The starting design is a 63-residue minibinder, a short strand followed by two helices, set against a YbjN domain-containing protein from Alistipes.

Target: MKKLTFTLLFLLGAIGTLSAQSTVKSDIFAFLGVEGYVPSYDQDGDISVKIQGISYYVIVQDLSSENSSYVEMKASFSTDTPLAKLLAISNDFNRNKYLCKCSAYSDDEQNIFTVSMEFISDNSANTLFQMRHALRLLPGWIDEFTARLD

Starting design: GEVDVAIFSTEMLYMLYFGLHRLKRMLLASGDDSPAARALLAEIDEGLRNIEEELAERKAAAQ

The binder's strand pairs with the target's N-terminal stretch, from Lys2 to Phe6. Its first helix lies against the target's helices, meeting residues such as Leu12, Phe31 and Leu128, while its second reaches both the target's N-terminus and Val34 and Glu35.

Every structure and outcome here comes from computer prediction, and none from a laboratory measurement. Each variant is built on the running best and compared with it, and its swaps carry forward only if it brings a predicted gain.

Q: Asn50, in the binder's second helix, rests against target Lys2 and hydrogen-bonds to the backbone of Lys3. What does p.Asn50Glu do?

A: The prediction is essentially unchanged. Glu50 keeps the Lys2 contact but loses the hydrogen bond, which suggests that this bond is dispensable.

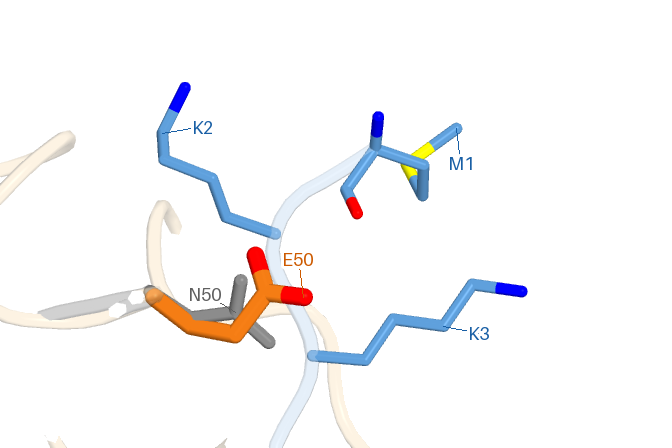
The p.Asn50Glu swap beside target Met1, Lys2 and Lys3, with the old side chain gray, the new one orange and target residues blue. Throughout, dashed lines are the polar contacts of just the one model drawn; a bond that most other predictions lack is treated as absent in the text.

Q: Gly19, in the binder's first helix, only grazes target Leu12 and Ile15. How does p.Gly19Phe fare?

A: It brings a large predicted loss, and the binder can no longer be placed reliably. Glycine probably lets the helices approach closely, leaving no room for a ring.

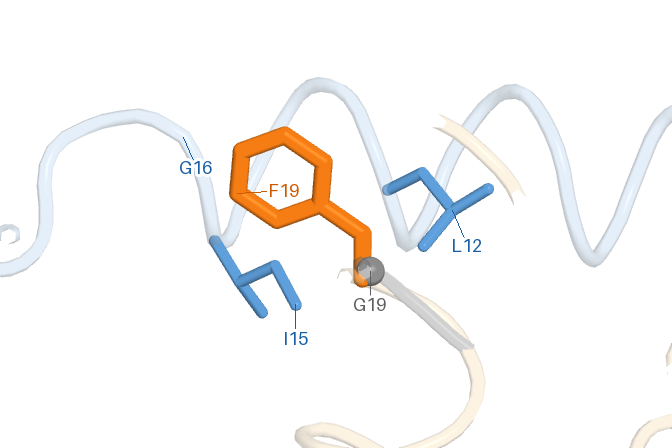
The p.Gly19Phe variant laid onto the earlier design's pose, near target Leu12, Ile15 and Gly16.

Q: Binder Met15 sits against target Ser124, Ala125 and Leu128, while Gly47, in the second helix, just brushes target Leu4. What comes of p.Met15Leu/p.Gly47Glu?

A: A predicted gain, and both swaps enter the running best. Leu15 keeps Ser124 and Ala125 but loses Leu128. Glu47 lies against target Leu4 and Leu8 and hydrogen-bonds to Thr5, including its backbone. Nearby, binder Phe8 and Ile44 gain contacts, while Glu2, Val3 and Leu40 give some up. The new hydrogen bonds are a plausible cause, though neither swap is tested alone.

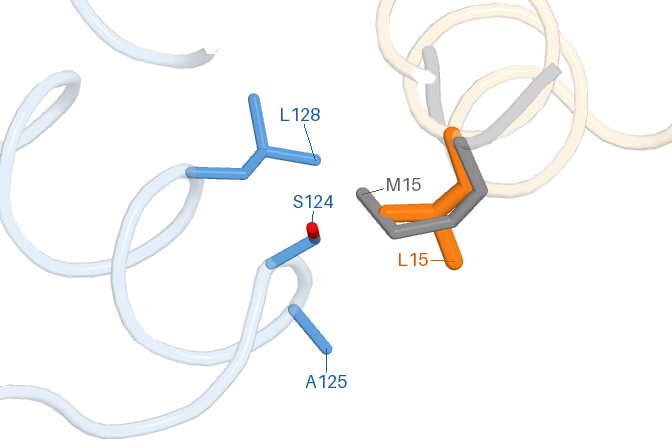
The p.Met15Leu swap with target Ser124, Ala125 and Leu128.

Q: Binder His21 touches target Ala30 from the first helix, and Asn50 meets target Lys2 and the Lys3 backbone. What happens with p.His21Glu/p.Asn50Phe?

A: The result is a predicted loss. Glu21 still touches Ala30, and Phe50 leans on both lysines without the hydrogen bond. A negative charge near target Asp27 or a ring among lysines could be unfavorable, but the pair cannot be separated.

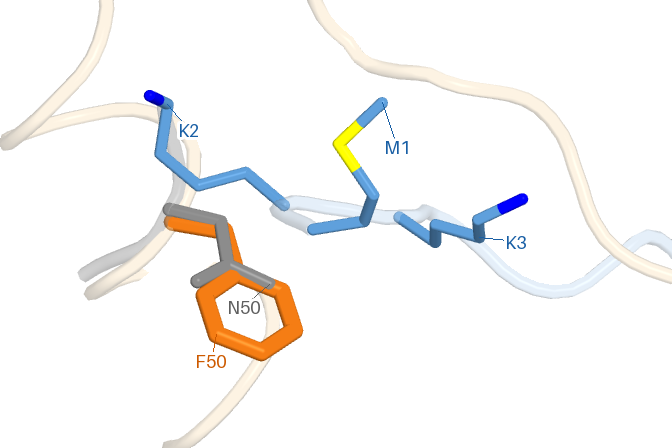
The p.Asn50Phe swap with target Met1, Lys2 and Lys3.

Q: Val3, in the binder's strand, pairs backbone to backbone with target Leu4 and touches Leu4 and Phe6. Does p.Val3Met matter?

A: The prediction holds level. Met3 keeps the backbone bond and the Phe6 contact, though it no longer nestles against Leu4. The pairing probably matters more than the side chain.

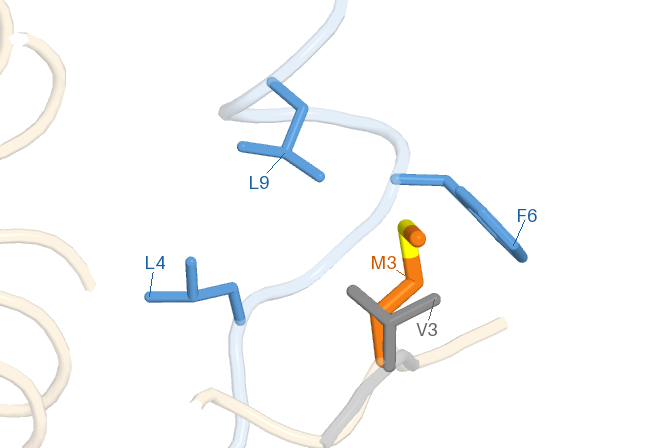
The p.Val3Met swap with target Leu4, Phe6 and Leu9.

Q: Next along the strand, binder Asp4 makes only glancing contact with target Lys2. What about p.Asp4Arg?

A: There is no real predicted change. Arg4 reaches target Met1, and the tolerated charge reversal suggests that this side chain contributes little.

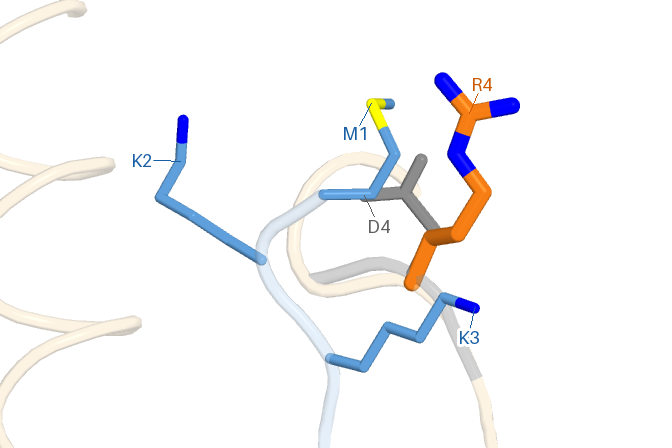
The p.Asp4Arg swap with target Met1, Lys2 and Lys3.

Q: Binder Met26, in the first helix, contacts target Ile15 and Leu18, and Leu40, in the second, skims target Leu8 and Leu11. Where does p.Met26Gln/p.Leu40Phe land?

A: About even with the running best. Phe40 settles against both leucines, but Gln26 finds no lasting partner. Binder Val3 also picks up target Leu9, while Leu23 lets go of target Ile15. The changes may offset each other, or neither may matter much.

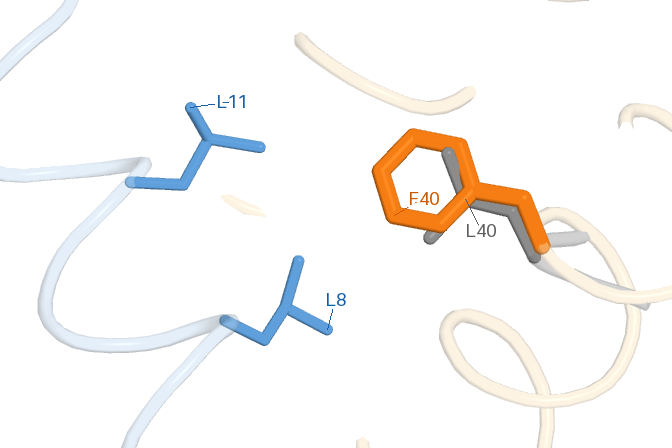
The p.Leu40Phe swap with target Leu8 and Leu11.

Q: From the first helix, binder Arg22 forms a salt bridge with target Asp27, hydrogen-bonds to Ser124 and touches Leu18 and Thr23. What is the effect of p.Arg22Gln?

A: This one is a predicted loss. Gln22 touches target Ile15 and Thr23, but the salt bridge and hydrogen bond are gone. Glutamine is shorter and neutral, so it likely cannot replace arginine's reach and charge.

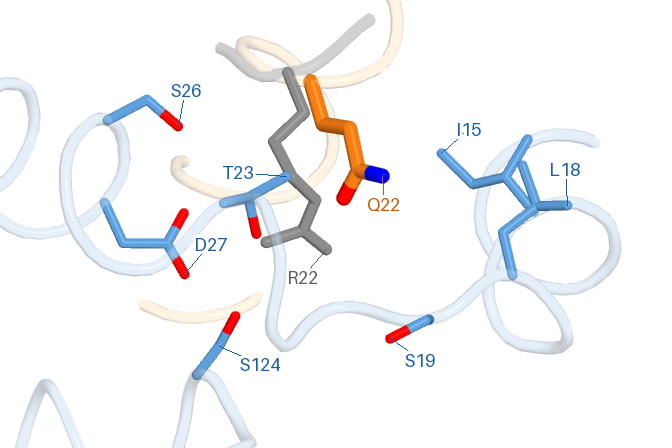
The p.Arg22Gln swap with target residues including Thr23, Asp27 and Ser124.

Q: Binder Asn50 still meets target Lys2 and bonds to the Lys3 backbone. What if it grows by one carbon, with p.Asn50Gln?

A: The prediction stays flat. Gln50 keeps Lys2 and drops the hydrogen bond, as glutamate does, again suggesting that the bond is optional.

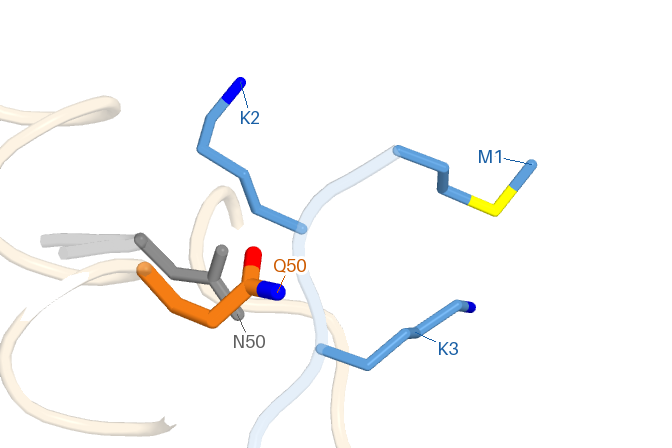
The p.Asn50Gln swap with target Met1, Lys2 and Lys3.

Q: Near the end of the second helix, binder Lys59 forms a salt bridge with target Glu35 and hydrogen-bonds to the Val34 backbone. How does p.Lys59Arg compare?

A: It earns a predicted gain, and Arg59 joins the running best. Arginine keeps both interactions and also lies against Glu35, although binder Met26 slips off target Ile15. The broad guanidinium group may hold the acid and the backbone oxygen together more easily than lysine's single amine.

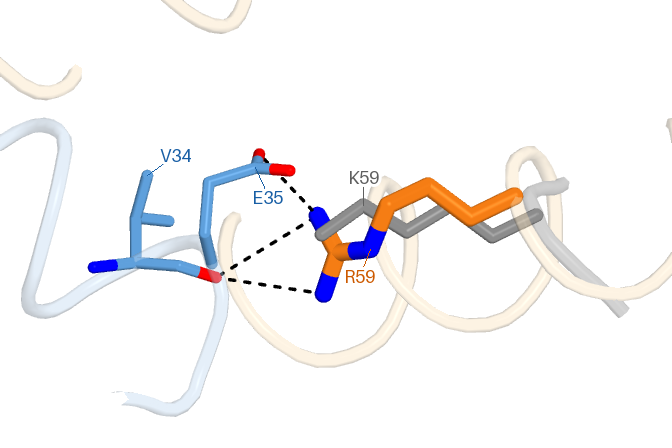
The p.Lys59Arg swap with target Val34 and Glu35.

Q: With binder His21 on target Ala30, and Asn50 on target Lys2 and the Lys3 backbone, what does p.His21Thr/p.Asn50Gln bring?

A: A predicted loss. Thr21 still reaches Ala30, while Gln50 touches both lysines and this time keeps the backbone bond. Since p.Asn50Gln alone is neutral on the previous running best, Thr21 is the likelier cause. The contacts do not explain it, though threonine's branched side chain is a poor fit for helices.

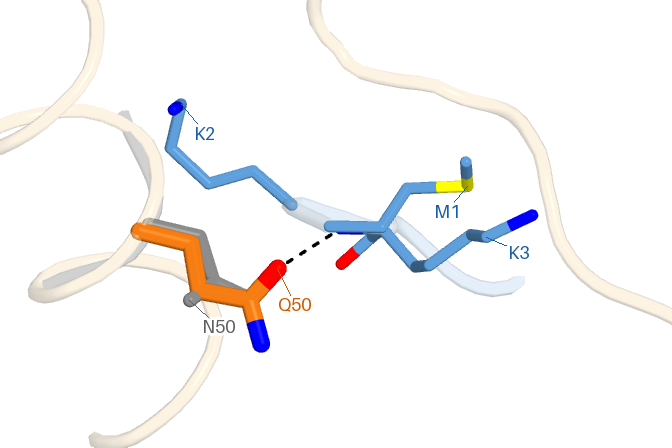
The p.Asn50Gln swap from this pair, with target Met1, Lys2 and Lys3.

Q: Binder Val3 pairs with the backbone of target Leu4 and rests on Phe6. What follows from p.Val3Ala?

A: The predicted outcome is much the same. Ala3 preserves both interactions. With smaller and larger side chains tolerated, this position seems to work mainly through its backbone.

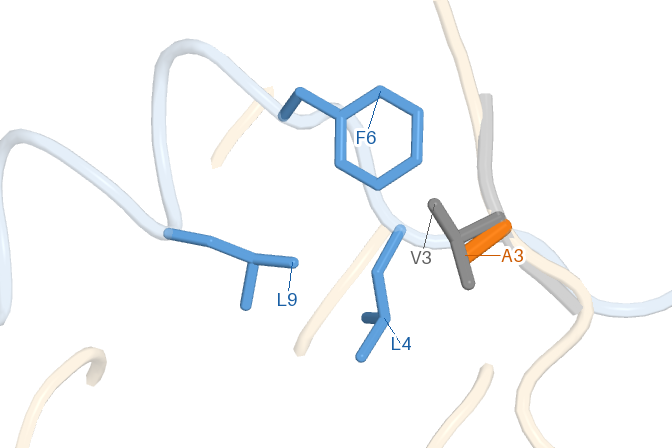
The p.Val3Ala swap with target Leu4, Phe6 and Leu9.

Q: Glu53, in the binder's second helix, lies against target Lys2. What does p.Glu53Asp change?

A: Nothing appreciable in the prediction. The shorter Asp53 hardly reaches Lys2, but binder Glu54 and Glu57 supply the salt bridges to that lysine, so this contact may be redundant.

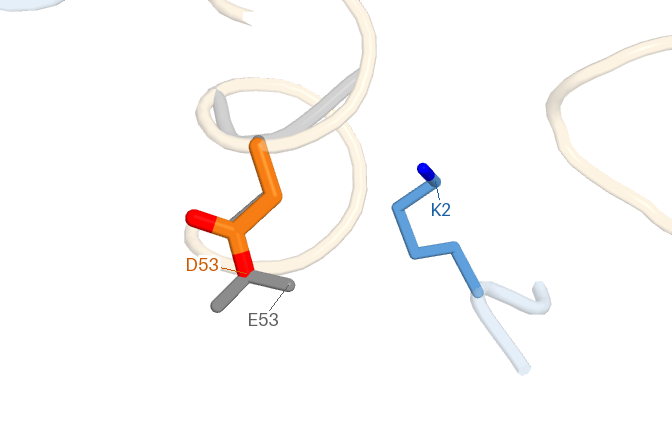
The p.Glu53Asp swap with target Lys2.

Q: Binder Glu47 hydrogen-bonds to target Thr5 and touches Leu4 and Leu8, while Arg59 holds target Glu35 and the Val34 backbone. How does p.Glu47Val/p.Arg59Tyr turn out?

A: The predicted loss is large, with no dependable placement for the binder. Valine's side chain cannot hydrogen-bond and tyrosine cannot supply the positive charge, so the second helix probably loses two anchors. Their separate shares are unknown.

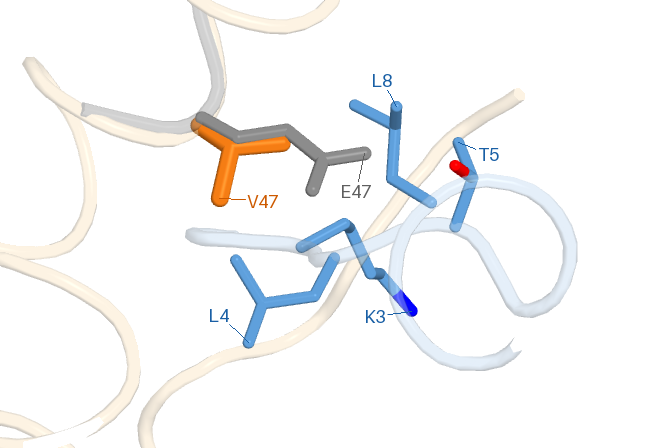
The p.Glu47Val swap, with the variant laid onto the earlier design's pose, near target Lys3, Leu4, Thr5 and Leu8.

Q: Binder Glu52, also in the second helix, leans on target Val34. What happens when p.Glu52Lys reverses its charge?

A: A predicted gain follows, and the running best takes on Lys52. It keeps the Val34 contact and adds a hydrogen bond to the backbone of target Gly33. The carbonyls at the end of this target helix likely welcome a positive donor, as the nearby Glu35 might too.

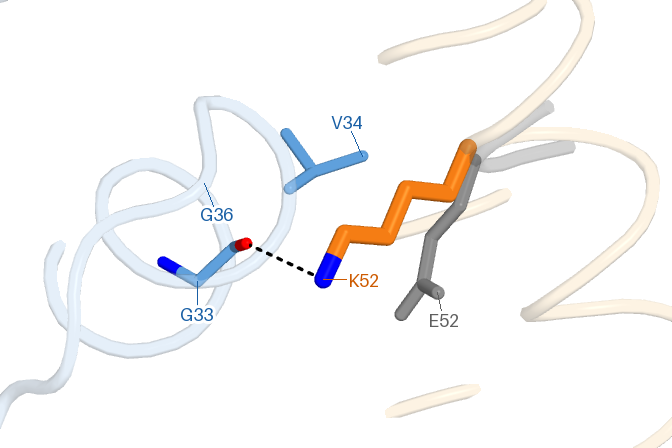
The p.Glu52Lys swap with target Gly33, Val34 and Gly36.

Q: Binder Asp4 sits at the fringe of target Lys2 and Lys3, and Glu53 touches Lys2. What is the verdict on p.Asp4Asn/p.Glu53Ser?

A: It is a predicted tie. Asn4 only brushes target Met1 and Lys2, and Ser53 scarcely meets Lys2. As with the earlier swaps at these positions, neither acid appears necessary.

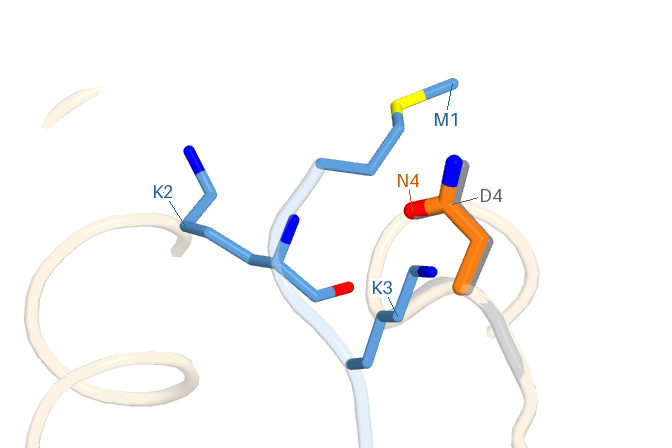
The p.Asp4Asn swap with target Met1, Lys2 and Lys3.

Q: Tyr14, in the binder's first helix, fits against target Phe31, Val34, Glu35 and Leu128 and hydrogen-bonds to Glu35. What does p.Tyr14Ser do?

A: It causes a large predicted loss, and the binder's position becomes uncertain. Serine keeps a hydroxyl but is probably too short to fill the hydrophobic patch or reach Glu35.

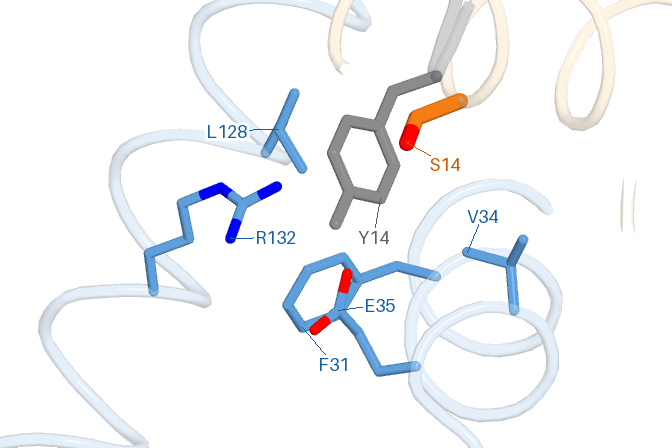
The p.Tyr14Ser swap with target Phe31, Val34, Glu35, Leu128 and Arg132.

Q: One helical turn on, binder Phe18 covers target Asp27, Ala30, Phe31 and Leu128, while Glu47 bonds to target Thr5 beside Leu4 and Leu8. What results from p.Phe18Thr/p.Glu47Gly?

A: A large predicted loss. Thr18 retains only Leu128, and Gly47 merely grazes Leu4. The interface also shifts: binder Tyr14 leaves Leu128 and, with Glu11, meets target Arg132, while binder Phe8 and Leu16 lose their contacts. Removing the ring and the Thr5 bonds could each contribute.

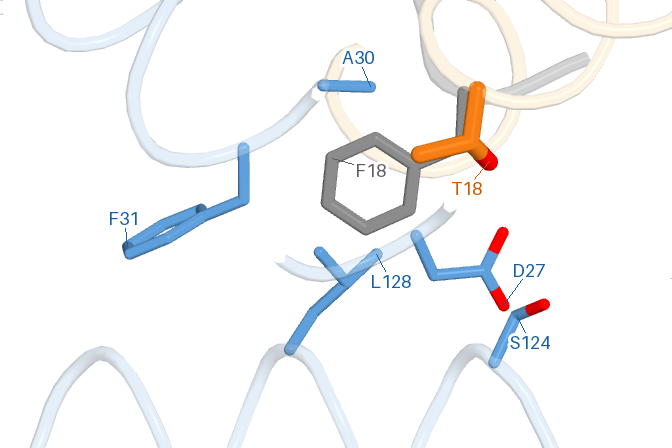
The p.Phe18Thr swap with target Asp27, Ala30, Phe31, Ser124 and Leu128.

The best design overall carries p.Met15Leu/p.Gly47Glu/p.Glu52Lys/p.Lys59Arg. It shows a large predicted gain over the start, and its interface is modelled with confidence.

Final design: GEVDVAIFSTEMLYLLYFGLHRLKRMLLASGDDSPAARALLAEIDEELRNIKEELAERRAAAQ

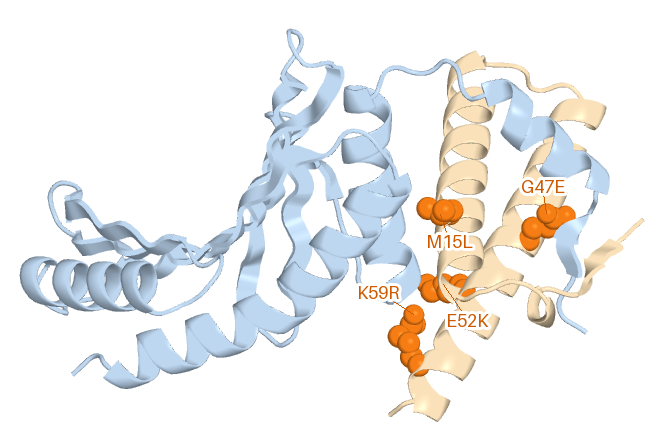
The whole final complex, with the target pale blue, the binder pale orange and the side chains that differ from the start as orange spheres.

For this target, the predictions favor a first helix with aromatic rings against target Phe31 and Leu128: binder Tyr14, which also bonds to Glu35, and probably Phe18. They favor glycine at binder position 19 and arginine at 22, facing target Asp27. His21 seems worth keeping, and Leu15 is supported only together with Glu47.

On the second helix, they favor positive donors at binder positions 52 and 59, aimed at target Gly33, Val34 and Glu35. Glu47, bonded to target Thr5, looks like another anchor, although it only ever changes alongside other residues.

The binder's strand keeps its backbone pairing in the final design, with latitude in the side chains at positions 3 and 4. Positions 50 and 53 also accept the polar alternatives tried. The predictions argue against bulk at 19, shrinking the aromatic rings, and stripping away the charged side chains that reach target Asp27 and Glu35.